Mutations in a nanobody modelled against a PilZ domain-containing protein

The starting design was a 116-residue nanobody (VHH), modelled with its binding loops and part of its framework against a PilZ domain-containing protein from Acidobacteriota.

Target sequence: MQRTRYPERRRTVRLPLQIPVKVRCRLPEGETIDLQASTYVISAHGALLLMDTPLIPGQSVRIFNEMTAESAECHVTSLREKRERRFVGVTFTSPNTDFWHIVFPKSGTRQAVRSPQTGALVPPGFRQDDHNQF

Starting nanobody sequence: QVQLQESGGGLVQAGGSLRLSCAASGNTSSINLVGWYRQAPGKEREFVAGIINGVLIYADSVKGRFTISRDNAKNTVYLQMNSLKPEDTAVYYCAAVLFGQTPFYWGQGTQVTVSS

This is the structural model for those sequences.
């Protein structure tokens, strides 16, 4: 299960943080629209977004971190639907490891992220190579 | 559904320190993100520091000088501000986002003034 057929570049640590974002997309007619969403999982290289609106893999978008008001260019890498919710994967078009203002732990370090409150929503479809226990 | 009350603002000389408090009430068990924003006169409100799922996040302008913390038993979030500069002068707002939601809840703000 943890082993995949993909290269080891998939070892990037993923954190289950729900950061509010705005997604700016260009429609085929050239019109720009803004969509409200949140991250479901983040990494140093992008995020998995929870959205009500589908985006097309390969599509370019601008993601606004609504926590900090910063933005970055991304491209859509995946679309997955689960229980009537849409999960959209995005990757930063250019390296932007500080976009989330989080120092991501290296693969194999203790995972520091844990909600002290109840009600944390963790995406069931994401597996990480990091340690699950603190 | 969540109410936020800031306290601890005031006047301080450059190089000094202040500690802000944000008491949360209402549906506090559903808070996903809680943190501090500030708005200086004539400027847009900007992020200062936050806690999301136990992870501490800081704006670059305050990293190393400000520390955010939480006392879950008191439902209170703190912002310890050290090495204050005149450019830190602003109204500081506590803010929260609940799980499964995107709108922000805001407190009323507390004034911080750093004199040179």
């Amino acid at each position: 299960m943890q082993r995949t057929r993909y290269p080891e570049r998939r070892r990037t640590v993923r954190l289950p943080l729900q950061i509010p974002v705005k997604v700016r997309c260009r429609l085929p007619e050239g019109e720009t629209i803004d969509l409200q969403a949140s991250t479901y999982v983040i990494s140093a290289h992008g995020a998995l977004l929870l959205m009500d609106t589908p985006l097309i893999p390969g599509q370019s978008v601008r993601i606004f971190n609504e926590m900090t008001a910063e933005s970055a260019e991304c491209h859509v890498t995946s679309l997955r639907e689960k229980r009537e919710r849409r999960f959209v994967g995005v990757t930063f078009t250019s390296p932007n490891t500080d976009f989330w203002h989080i120092v991501f732990p290296k693969s194999g370090t203790r995972q520091a992220v844990r909600s002290p409150q109840t009600g944390a929503l963790v995406p069931p479809g994401f597996r990480q190579d990091d340690h699950n226990q603190f | 559904q969540v109410q936020l009350q800031e306290s601890g603002g005031g006047l301080v000389q450059a190089g000094g320190s202040l500690r802000l408090s944000c008491a949360a009430s209402g549906n506090t068990s559903s808070i996903n993100l809680v943190g501090w924003y500030r708005q200086a006169p004539g400027k847009e409100r900007e992020f200062v520091a936050g806690i999301i799922n136990g992870v501490l996040i800081y704006a670059d302008s305050v990293k190393g000088r400000f520390t955010i913390s939480r006392d879950n038993a008191k439902n209170t979030v703190y912002l310890q501000m050290n090495s204050l500069k005149p450019e830190d002068t602003a109204v500081y707002y506590c803010a929260a986002v609940l799980f499964g939601q995107t709108p922000f809840y805001w407190g009323q703000g507390t004034q911080v003034t750093v004199s040179s």

Residues are numbered sequentially along each chain, not by an antibody scheme. All structures were computed rather than measured, and every statement about binding is a prediction drawn from the modelled interface.

In CDR1, N32 hydrogen-bonded to the backbone of target Q18. Nanobody L33, Y37, F47 and I57 gathered around target M67, while I52, N53 and V55 of CDR2 lay against target L17. In CDR3, T102 touched target A37 and F104 rested on target P20. Each new design was made from, and compared with, the best so far, called the working design.

1. L33->I + F104->R reduced predicted binding. L33 in CDR1 had rested on target M67 and F104 in CDR3 on target P20, but the mutant could not be placed reliably. A differently branched side chain or a charge at these nonpolar contacts may have been responsible, and the two effects could not be separated. The starting design was kept.

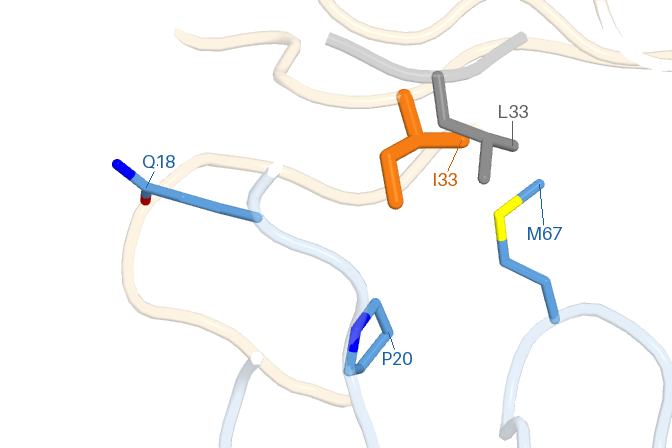
L33->I is shown near target Q18, P20 and M67, with the old side chain gray, the new one orange and target residues blue. These views use one predicted model apiece and draw its polar contacts as dashes; the text goes by what most predictions agree on, which may be fewer bonds.

2. With N32->Y in CDR1, the modelled interface deteriorated sharply. The small amide had hydrogen-bonded to the backbone of target Q18, and with tyrosine no dependable binding position emerged. The ring may have been too bulky for this spot. The mutation was dropped.

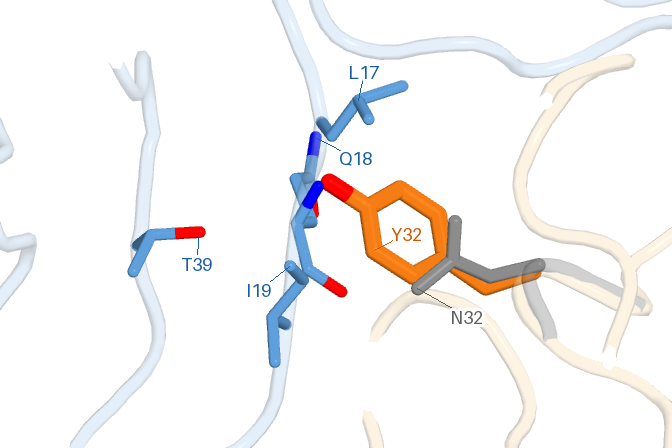
N32->Y is overlaid on the earlier design's pose, near target L17, Q18, I19 and T39.

3. N53->Q in CDR2 made the modelled interaction stronger. Asparagine had lain against target L17 and R114. Glutamine kept the L17 contact and hydrogen-bonded to the backbone of target P16 and Q18, probably because its extra methylene brought the amide within reach. The nanobody shifted, and its L56 met target T118. This became the working design.

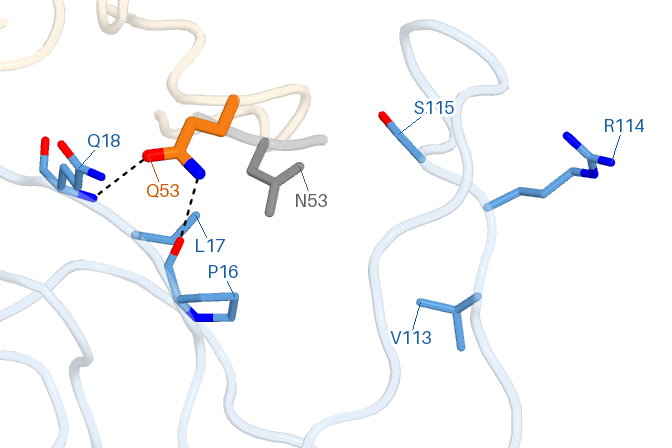
N53->Q is shown with target P16, L17, Q18 and R114.

4. Predicted binding was greatly reduced by F104->S in CDR3. The phenyl ring had covered target P20 and E66, whereas serine made no lasting contact. The nanobody moved, and its T102 left target A37. A large nonpolar side chain appeared to help anchor this loop, and F104 was retained.

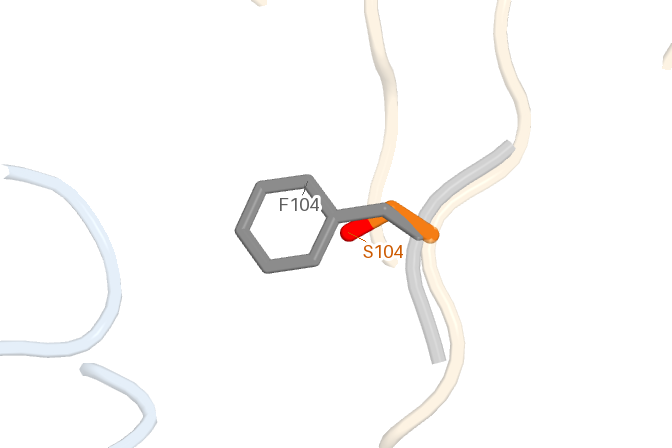
F104->S is shown with the old nanobody overlaid on the new pose and no target residue close enough to draw.

5. N32->H + Y58->Q was predicted to be harmful. In CDR1, histidine preserved the hydrogen bond to the backbone of target Q18 and also leaned on that residue. In CDR2, position 58 exchanged target Q117 for T118. Nanobody K63 picked up Q117, while T102 lost target A37. These exchanges did not clearly explain the decline, and neither mutation was kept.

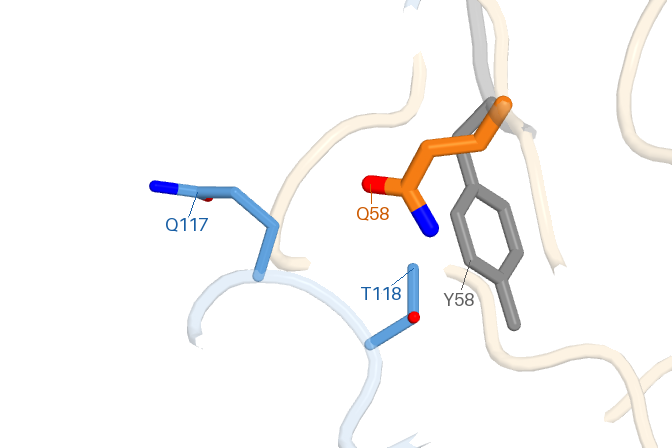
Y58->Q is shown beside target Q117 and T118.

6. The modelled interface improved with I57->M + T102->P. In CDR2, methionine touched the same target residues as isoleucine had, M67, H101 and I102. In CDR3, threonine had touched target Q36 and A37, and proline kept only Q36.

The gains lay elsewhere, as the nanobody settled into a new position. The backbones of its Y58 and G100 formed hydrogen bonds to target H101 and S38, respectively, and its I52 gained contact with target L17, although L56 left target T118. Flexible methionine may have fitted its site better, and proline may have steadied CDR3, but this comparison could not divide the credit. Both mutations joined Q53 in the working design.

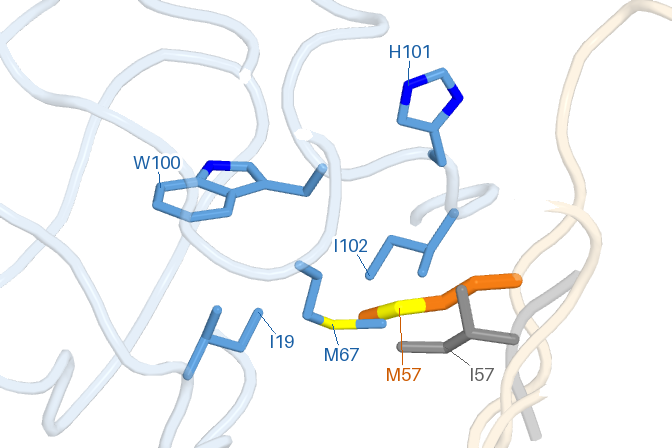
I57->M is shown among target I19, M67, W100, H101 and I102.

7. N32->Y + G54->D made the modelled interaction weaker. Tyrosine in CDR1 kept the hydrogen bond to the backbone of target Q18 and lay against that residue. G54 in CDR2 had only grazed target R114, and aspartate found no stable partner despite its complementary charge. Nanobody Q53 lost its bonds to the backbone of target P16 and Q18, and I52 left target L17, suggesting that CDR2 had been unsettled. The pair was discarded.

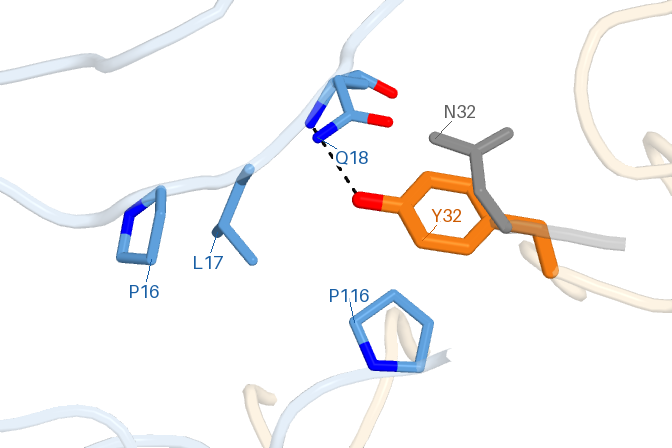
N32->Y is shown near target P16, L17, Q18 and P116.

8. N32->Y alone, made on the same working design, greatly reduced predicted binding. Tyrosine again bonded to and touched target Q18, but the nanobody shifted. Its Q53 lost the bond to target P16, G100 the bond to target S38, and P102 the contact with target Q36. The ring seemed to fit only at the expense of the other loops. The contacts did not explain why the decline was milder alongside G54->D. N32 stayed.

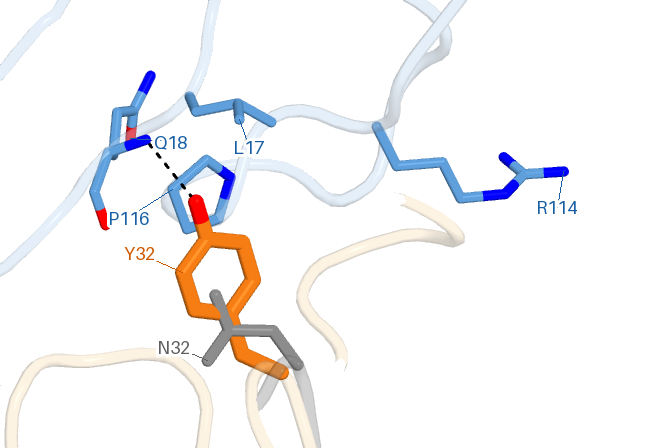
N32->Y is shown near target L17, Q18, R114 and P116, with the old nanobody overlaid on the new pose.

9. For N32->Y + G100->F, the modelled interface deteriorated markedly. The nanobody moved, and Y32 held no consistent contact with the target. In CDR3, phenylalanine lay on target Q18, whereas the glycine backbone had bonded to target S38. Glycine may permit a close approach to that strand, but tyrosine alone had already been strongly unfavorable, so the effect of F100 was uncertain. Neither was adopted.

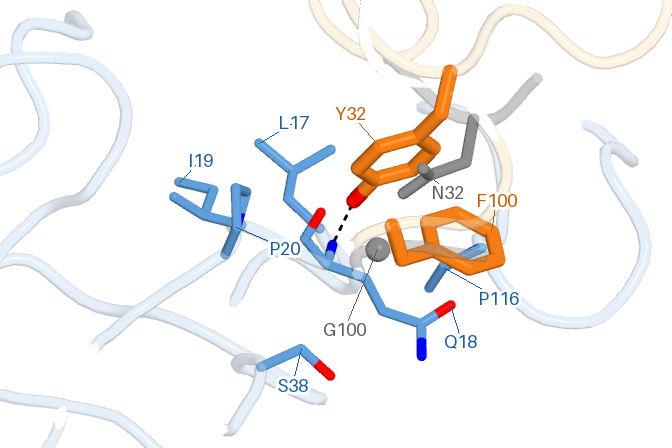
N32->Y + G100->F is shown with target L17, Q18, I19, P20 and S38.

10. M57->V + Y58->S, both in CDR2, was predicted to be very harmful. M57 had sat against target M67, H101 and I102, and the Y58 backbone had bonded to target H101. The mutant had no reliable placement. Shrinking both side chains plausibly left this region underfilled, though neither could be singled out. The working design was unchanged.

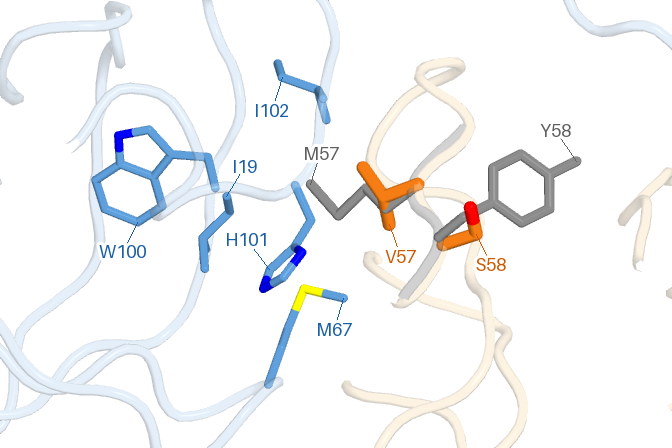
M57->V + Y58->S is overlaid on the earlier design's pose, near target M67, W100, H101 and I102.

11. M57->T greatly weakened the modelled interaction, and again no dependable binding position was found. Threonine is shorter and more polar than methionine or the original isoleucine, and probably suited the largely nonpolar site between target M67 and I102 poorly. M57 was retained.

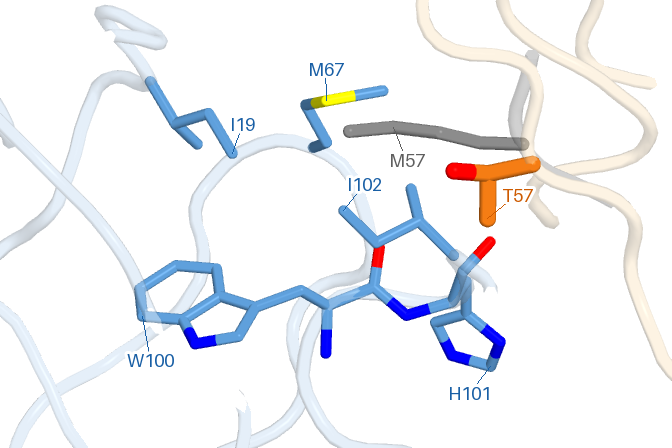
M57->T is overlaid on the earlier design's pose, near target I19, M67, W100, H101 and I102.

12. Predicted binding fell steeply with Q53->H in CDR2. Glutamine had bonded to the backbone of target P16 and Q18, and made a further bond to Q18. Histidine kept only the contact with target L17. Nanobody I52 also lost target I19, and G100 and P102 lost target S38 and Q36. The rigid ring apparently could not reproduce the reach and geometry of the glutamine amide, so Q53 remained.

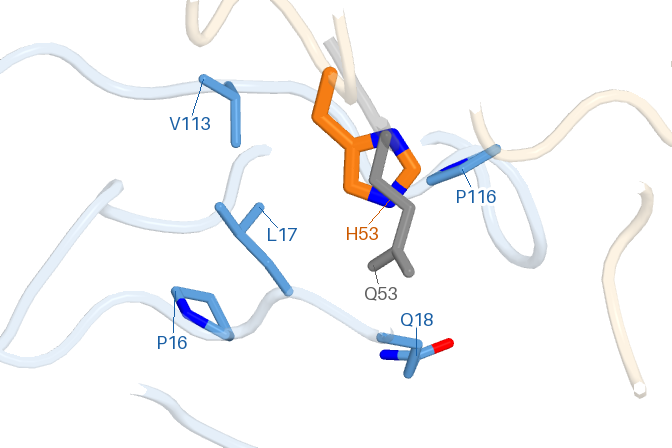
Q53->H is shown with target P16, L17, Q18, V113 and P116.

13. With L33->V + V55->K, the modelled interface became much poorer. L33 in CDR1 had touched target M67, and V55 in CDR2 had bridged target L17 and I102. The mutant could not be positioned with confidence. Valine may have fallen short of M67, or lysine may have brought a charge between hydrophobic residues. Both were rejected.

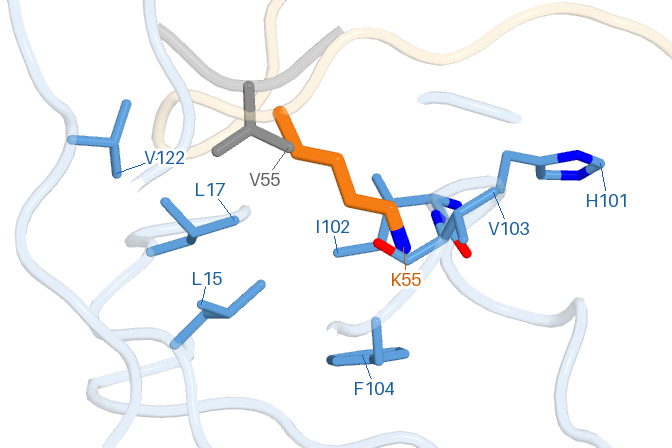
V55->K is overlaid on the earlier design's pose, near target L15, L17, H101 and I102.

14. G54->E + M57->I, both in CDR2, was predicted to do substantial harm. Glycine had skimmed target R114, and glutamate formed no persistent contact. The restored isoleucine still touched target M67, H101 and I102. However, the nanobody shifted, bringing its Y58 onto target T118 and separating G100 and P102 from target S38 and Q36. This was consistent with a preference for methionine, but the glutamate could equally have been the cause. The pair was not carried forward.

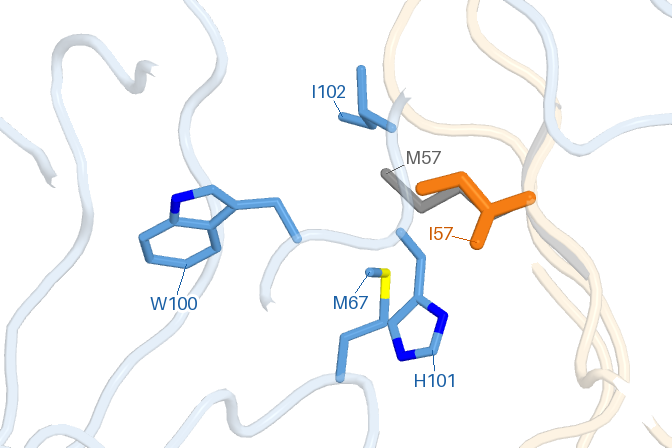
M57->I is shown near target M67, W100, H101 and I102, with the old nanobody overlaid on the new pose.

15. The modelled interaction became far weaker with P102->W in CDR3. Proline had touched only target Q36, while tryptophan spread over target P20, V21, Q36 and E66, and nanobody F99 reached target Q18. Yet the nanobody moved, its I52 left target L17, and its G100 lost the bond to target S38. The broader contact evidently did not compensate for these losses or for removing proline, and P102 stayed.

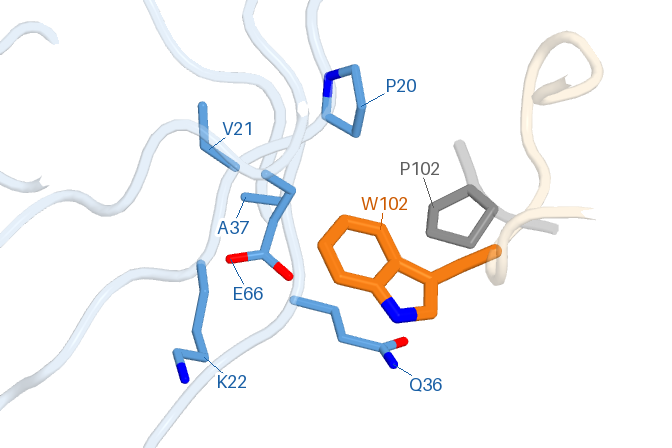
P102->W is shown against target P20, V21, Q36 and E66.

16. P102->T, which restored the original CDR3 residue, strongly reduced predicted binding. Threonine only brushed target Q36 and A37, and the bond from nanobody G100 to target S38 disappeared. This reversion isolated a contribution from proline within design 6. Since tryptophan had lost the same bond, proline probably acted by holding the loop in a suitable shape. It was retained.

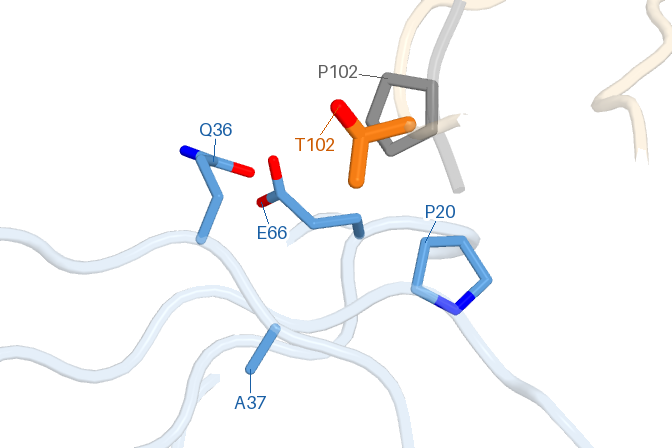
P102->T is shown near target P20, Q36, A37 and E66.

The best design overall was design 6, carrying N53->Q + I57->M + T102->P. Its interface was modelled with confidence, and its predicted binding was much improved over the start.

Final nanobody sequence: QVQLQESGGGLVQAGGSLRLSCAASGNTSSINLVGWYRQAPGKEREFVAGIIQGVLMYADSVKGRFTISRDNAKNTVYLQMNSLKPEDTAVYYCAAVLFGQPPFYWGQGTQVTVSS

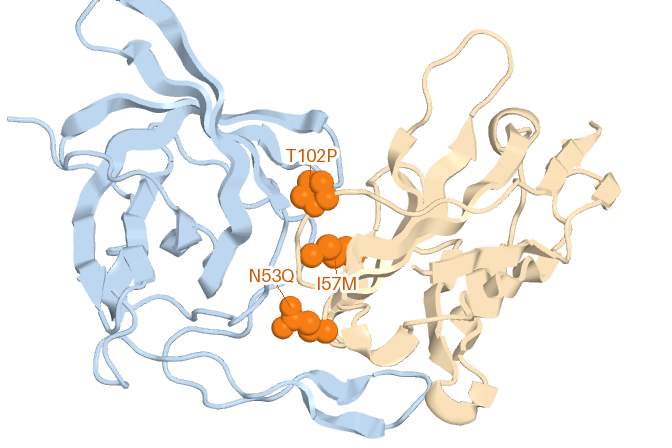
The final complex is shown with the target pale blue, the nanobody pale orange and the side chains that differ from the start as orange spheres.

For this target, the predictions favored hydrogen bonds to the backbone of the P16–Q18 loop, combined with nonpolar cover of its L17, I19, P20, M67 and I102. On the nanobody, the bonds were best supplied by a small amide at 32 and the longer glutamine at 53. The cover came from L33, Y37, F47, I52, V55, M57 and F104, with single mutations supporting methionine over threonine at 57 and phenylalanine over serine at 104. In CDR3, the predictions favored proline at 102, which accompanied the backbone bond from G100 to target S38. Nanobody K63 formed a salt bridge with target D98, and nanobody D60 lay near that same negative charge, but neither position was varied.

The predictions argued against tyrosine at 32, histidine at 53, small polar residues at 57 or 104, and tryptophan or threonine at 102. Changes at 33, 58 and 100, acidic residues at 54, and positive charges at 55 or 104 appeared only in unfavorable pairs, so the evidence against them was less direct. Throughout, added bulk was not favored when it cost hydrogen bonds elsewhere in the interface.